# Substitutions in a nanobody against a Woesearchaeota peptidase A2 protein

The target was a Peptidase A2 domain-containing protein from Candidatus Woesearchaeota: MSKSFRYKEMNRPKGGGSAKTPMLPITLIGDNSFDSFGLIDSGADYSVIPEGIAQLLGLKYDGEKHPTFGIGGSVHCIDSKMQIQIEMDRRKYTIIIPVKVILGKKGDDMPILIGRAVFFDKFEITFMQKQMKFRLKKV

The starting nanobody, numbered sequentially along its chain, was: DVQLVESGGGVVQPGGSLRLSCVASGYISGVVIIGWYRQAPGKEREKVAHIFGSDYTIYADSAKGRFTISRDESKNTVYLQMNSLRPEDTAAYYCRAFSYAEYDEYWGQGTLVTVSS

The predicted pose of the binder on its target:
């Protein structure tokens, strides 16, 4: 089962213009489930969400606080896991992925990142940059 | 189309209070972050206070204990109550909304706050 998705045009911070990026439509499942997009990031070991999203979903992130390195310096995070649903044609795939919950106000500006852990084991991802598309294949 | 319109800015003395309002016209689907940024002359725009959904709030360190963000969904309005104002709070204050479902952001045109004796 595979499906192609068009890149999504996203405005960068002021002065940066816009860029088309591989944003995957996903449903975040939790206390308050909602639709969003996740940026597919093969350079990230783990998925990343801001604390506000973790709160809305009712995620448990009461583990040990630790630093992580990002653009703009180090930030603190807590490990958790998040249930996401991906619709591919007439089928919905629900998976649980590990995530780093970015603490404090710095996470507000970050996209929801979909990193390699678990997600890249469940899906083969083909980036077709010239067509500004990517394809997921369930494996 | 979504428009954000700020109001409530003005000139106040140190120690004074102002209440900013941000009224959204139109409908933004899905979960929304709404909040306030400010930009002082010669400085970068910075976060002040945000609401995720209906009741999860985050404040910048400079705002904690003095500013309160709140939302009245029946009026499609977000407020910033600013108390104990200081000259360093002088800035243009901007309302921002971000929709996760649309993955898109909206900005108001800003309202000026001047704190001077």

All structures and binding effects were computed, and none was measured experimentally.

## 1. Y56→S and I58→G

For Y56→S and I58→G in CDR2, the predicted verdict was strongly destabilizing for binding. Y56 had rested against target helix residues E51, G52 and Q55, and I58 against target K105. The mutant could not be placed reliably, perhaps because both side chains had shrunk so much. The starting design remained the running best.

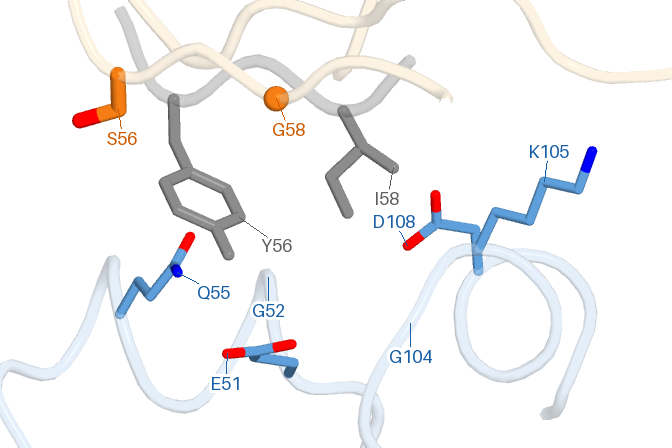
Y56→S and I58→G, with old side chains gray, new ones orange, and target residues including E51, Q55 and K105 blue. The close-ups each come from a single predicted structure, whose polar contacts are dashed; the description keeps to bonds found in a majority of the models.

## 2. Y100→N and A101→H

For Y100→N with A101→H in CDR3, predicted binding was far lower, and the pair was dropped. Y100 had lain against target F34, S36, I53 and I112, while A101 had only grazed the target. No dependable binding mode emerged. Small, polar asparagine plausibly suited this largely hydrophobic patch poorly, though histidine may have contributed.

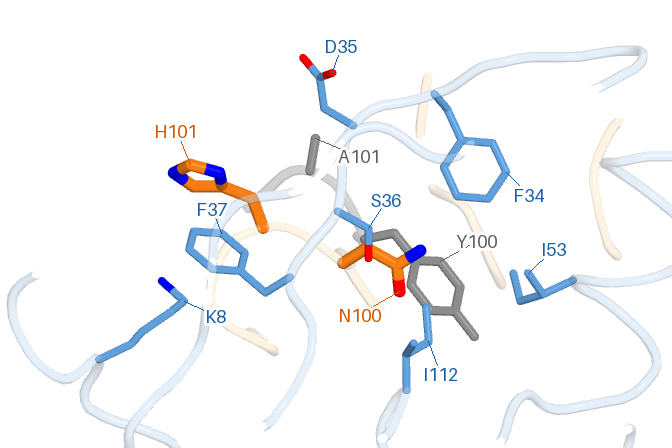
Y100→N and A101→H, overlaid on the earlier pose near target F34, D35 and I53.

## 3. I58→L, R96→K and Y103→F

Swapping in I58→L, R96→K and Y103→F gave a weaker predicted binder, which was set aside. Position 58 shifted from target K105 to D108, and position 96 still skimmed target D109. In CDR3, F103 kept the contacts with target K8, M10, M23, F37 and P111 but lost tyrosine's hydrogen bond to the target's I112 backbone, one possible cause.

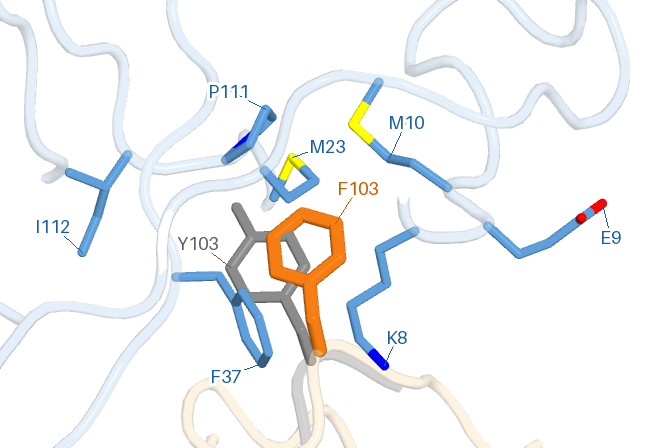
Y103→F among target K8, M10, M23, F37, P111 and I112.

## 4. F52→L and D104→R

F52→L with D104→R, compared with the running best, was predicted to enhance affinity, and both were carried forward. In CDR2, L52 still met target G52 but no longer D108. In CDR3, R104 made no lasting contact, although neighboring E105 gained a hydrogen bond to target N11. Some packing was lost elsewhere, so the contacts did not clearly explain the gain.

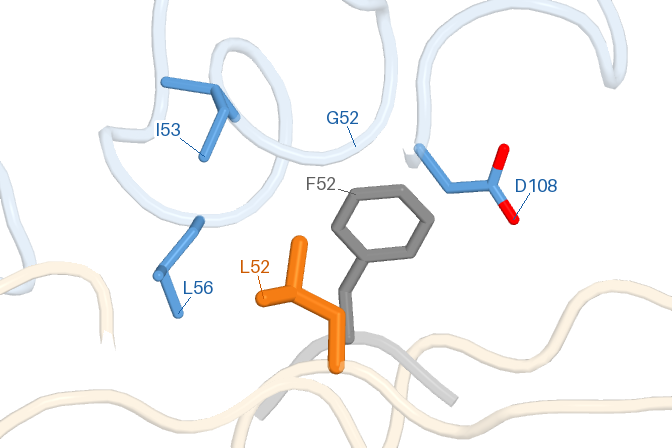
F52→L beside target G52, L56 and D108.

## 5. G30→S, A101→P and E105→V

G30→S, A101→P and E105→V greatly weakened predicted binding and were discarded. G30 in CDR1 had lacked a regular partner, whereas A101 had touched target D35 and E105 had hydrogen-bonded to target N11. No trustworthy complex was obtained. Proline may have distorted CDR3, and valine's side chain could not supply that hydrogen bond.

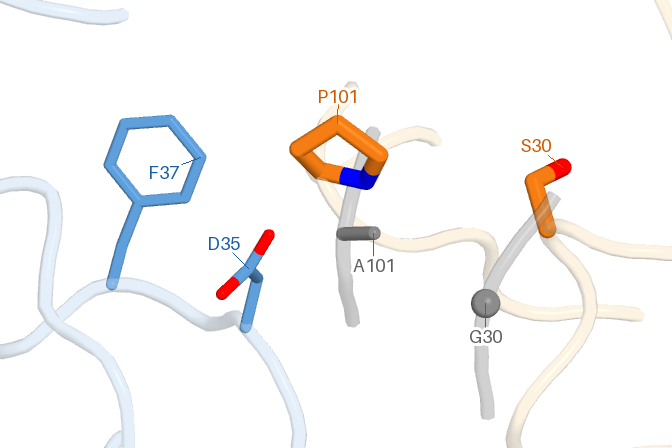
A101→P and G30→S, overlaid on the earlier pose with target D35 and F37.

## 6. V32→H and A101→S

With V32→H and A101→S applied, predicted binding was roughly maintained, and the running best stood. Like valine, H32 in CDR1 found no consistent partner, and S101 leaned on target D35 as alanine had. Neither new polar group formed a hydrogen bond to the target.

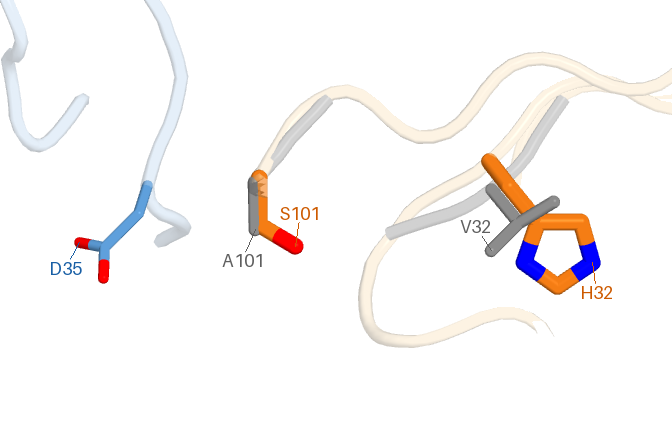
A101→S and V32→H, shown with target D35.

## 7. Y56→H and A101→R

The computed verdict on Y56→H with A101→R was destabilizing for binding, so neither was kept. H56 stayed against target G52 and traded packing on target Q55 for a hydrogen bond, while R101 formed a salt bridge with target D35. These polar links may not have repaid the cost of shedding water and losing the larger ring.

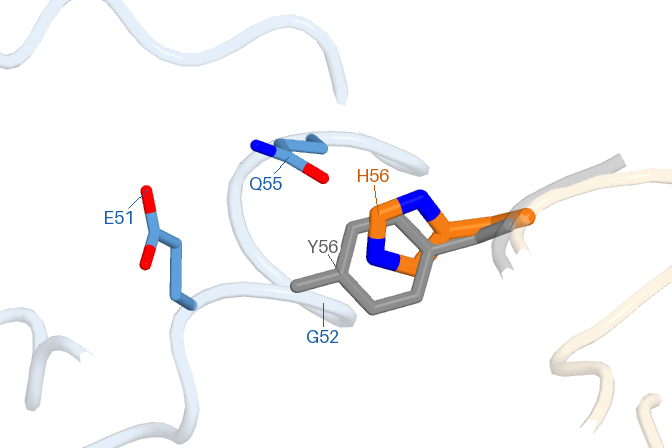
Y56→H beside target E51, G52 and Q55.

## 8. Y59→V and E105→T

For Y59→V with E105→T, modelled binding was about steady, leaving the running best in place. Position 59 in CDR2 only brushed target K105 with either side chain. T105 lost glutamate's hydrogen bond to target N11, which suggested that this bond mattered little.

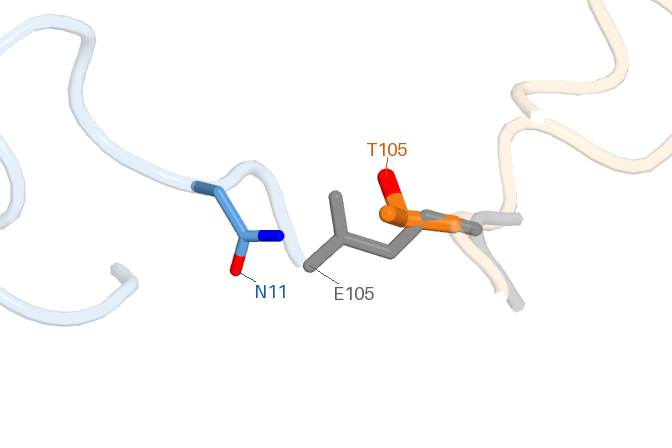
E105→T beside target N11.

## 9. I33→P and A101→P

Swapping in I33→P and A101→P produced a much weaker predicted binder, which was rejected. I33 in CDR1 had scarcely reached target D108, and A101 had sat against target D35. The mutant had no reliable placement, possibly because proline, which restricts the backbone and lacks an amide hydrogen, reshaped one or both loops.

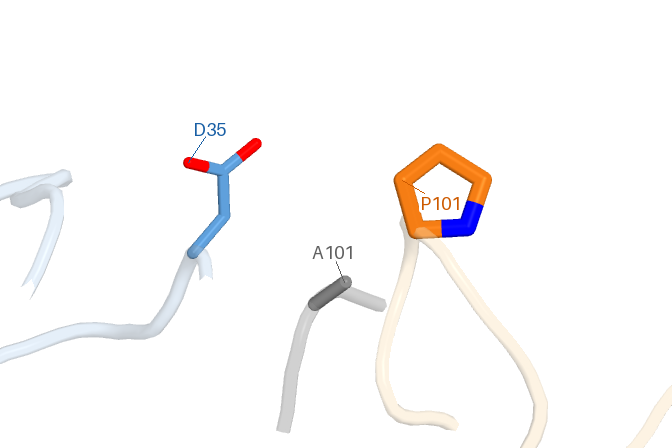
A101→P, overlaid on the earlier pose beside target D35.

## 10. H50→A and Y100→K

H50→A with Y100→K, compared with the running best, was predicted to reduce affinity sharply and was not retained. H50 in CDR2 had made glancing contact with target D108, while Y100 had covered target F34, S36 and I53. The binding mode again became uncertain, consistent with that patch preferring a ring to a charge, although Y100 was never changed alone.

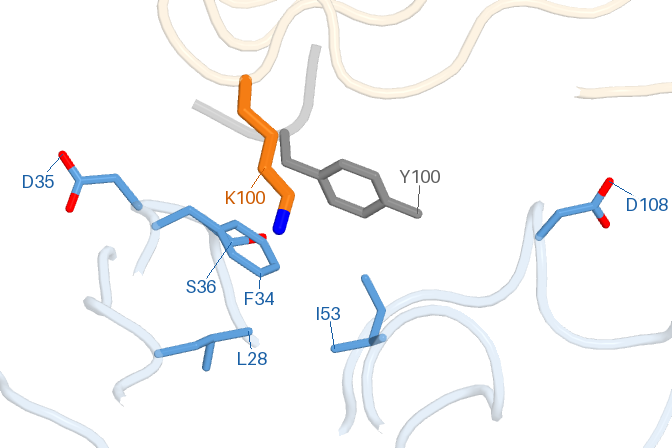
Y100→K, overlaid on the earlier pose near target F34, S36 and I53.

## 11. V32→H, L52→Y and A101→S

V32→H, L52→Y and A101→S greatly strengthened predicted binding, and this mutant became the running best. Where leucine had met only target G52, Y52 also reached target L56 and D108 and hydrogen-bonded to the latter. H32 now settled against target F34 and L56 in place of binder V31. S101 hydrogen-bonded to the target's D35 backbone, and binder Y56 to target E51.

Mutant 6 had differed only in lacking L52→Y, so tyrosine made the difference in this background. Its ring and hydroxyl may have seated the binder so that H32 and S101 could engage.

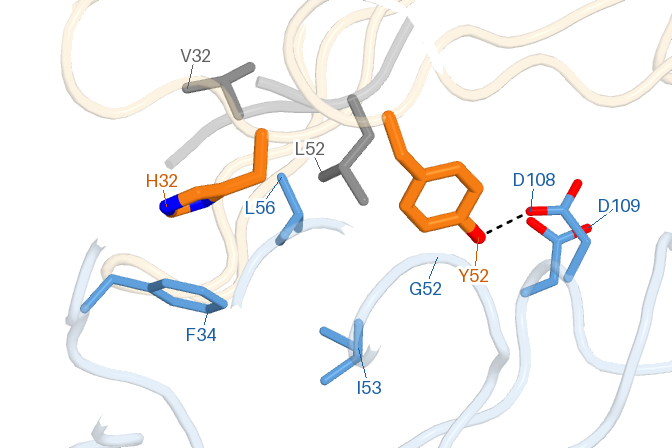
L52→Y and V32→H with target F34, G52, L56 and D108.

## 12. H32→Q and Y103→L

With H32→Q and Y103→L applied, expected binding was greatly reduced, and both were left behind. Q32 lost histidine's hold on target F34 and L56. L103 retained target M23 and F37 but lost K8 and M10, and binder Y100 slipped off target F34 and S36. Flat rings probably covered these surfaces better than their replacements.

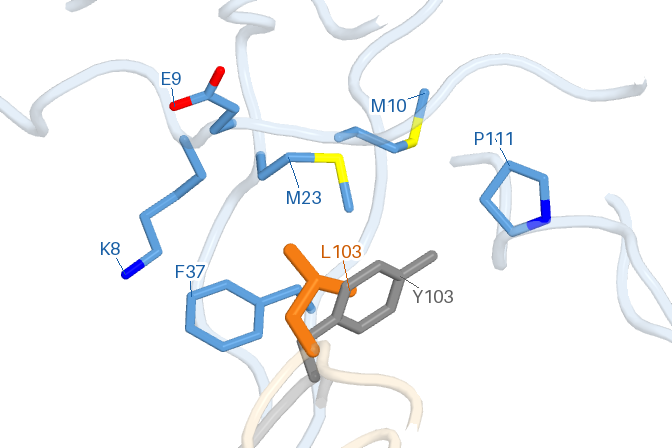
Y103→L among target K8, M10, M23 and F37.

## 13. H32→N and Y52→F

For H32→N with Y52→F, the predicted verdict was heavily destabilizing for binding, and the running best held. N32 hardly reached target F34, while F52 lost both the contact with target L56 and the hydrogen bond to target D108. Either the missing histidine ring or the missing hydroxyl could have been responsible.

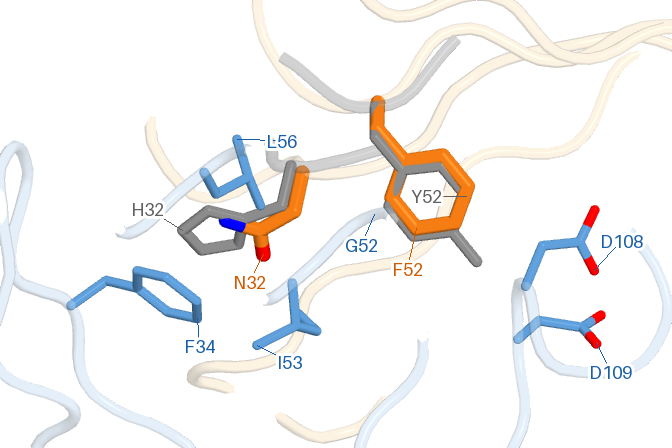
Y52→F and H32→N with target F34, G52, L56 and D108.

## 14. S54→K and E102→K

For S54→K with E102→K, predicted binding was higher, and both joined the running best. Position 54 in CDR2 had no stable target contact before or after, and position 102 in CDR3 still only grazed target K8. The contacts did not explain the gain, though added positive charge may have complemented acidic target residues at a distance.

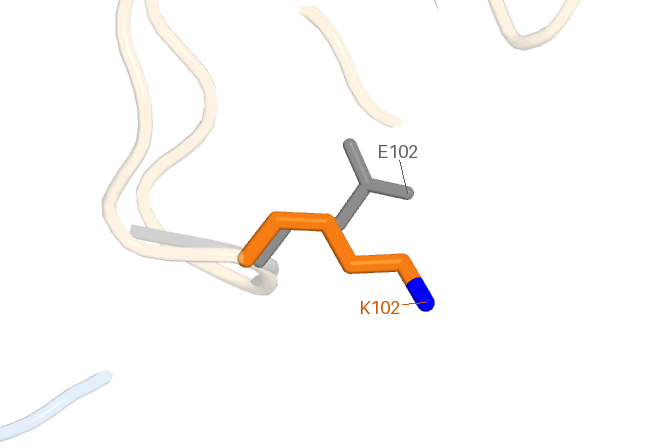
E102→K, with no target residue close enough to be drawn.

## 15. Y52→F, G53→A and I58→T

Swapping in Y52→F, G53→A and I58→T left a weaker predicted binder, which was not adopted. A53, like glycine, just brushed target L56. T58 added a hydrogen bond to target D108, and binder K54 gained a salt bridge to target D31. However, F52 again gave up tyrosine's contact with target L56 and its bond to target D108, which may have outweighed those gains.

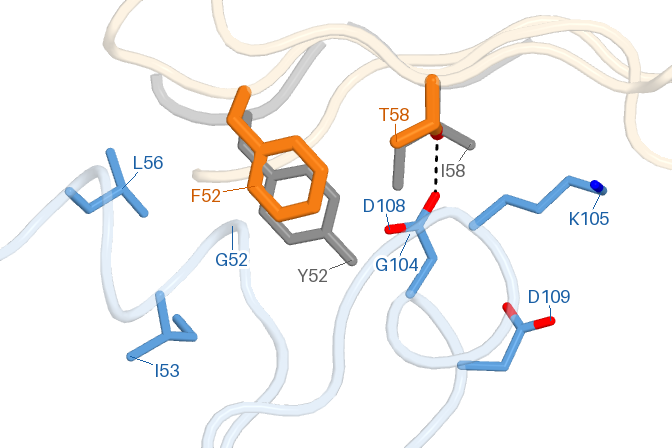
Y52→F and I58→T with target G52, L56, K105 and D108.

## What the predictions favored

The overall best was mutant 14, predicted to bind far better than the start through a confidently modelled interface. It carried V32→H, F52→Y, S54→K, A101→S, E102→K and D104→R.

Its sequence was: DVQLVESGGGVVQPGGSLRLSCVASGYISGVHIIGWYRQAPGKEREKVAHIYGKDYTIYADSAKGRFTISRDESKNTVYLQMNSLRPEDTAAYYCRAFSYSKYREYWGQGTLVTVSS

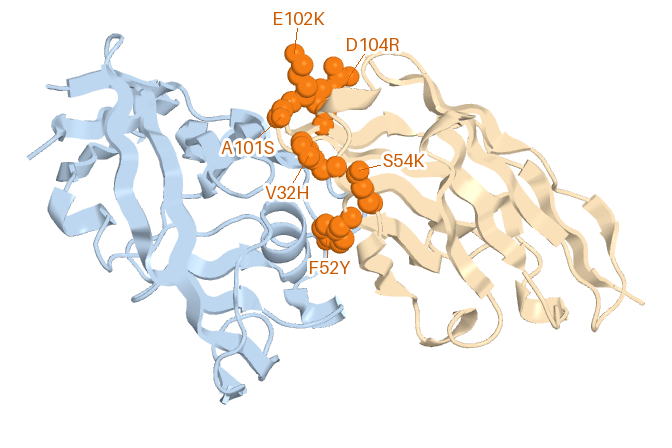
The final complex, with the target pale blue, the binder pale orange and side chains that differ from the start as orange spheres.

The predictions favored aromatic side chains across the interface. The clearest case was binder Y52, whose ring lay against target G52 and L56 while it hydrogen-bonded to target D108. Grouped substitutions also supported H32 against target F34, Y56 along the target helix at E51 and Q55, Y100 over target F34 and I53, and Y103 over target M10, M23 and F37.

Around these rings, the favored design had a small serine at 101 bonded to the target's D35 backbone, and I58 against target K105 and D108. Binder K47 and R96 paired with the acidic target loop at D108 and D109, and binder D61 with target K105. Positive charge at binder positions 54, 102 and 104 accompanied predicted gains, for uncertain reasons.

The predictions disfavored mutants that put proline at 101, shrank the contacting rings, or removed the hydroxyl from Y52 or Y103, even when new hydrogen bonds or salt bridges appeared elsewhere.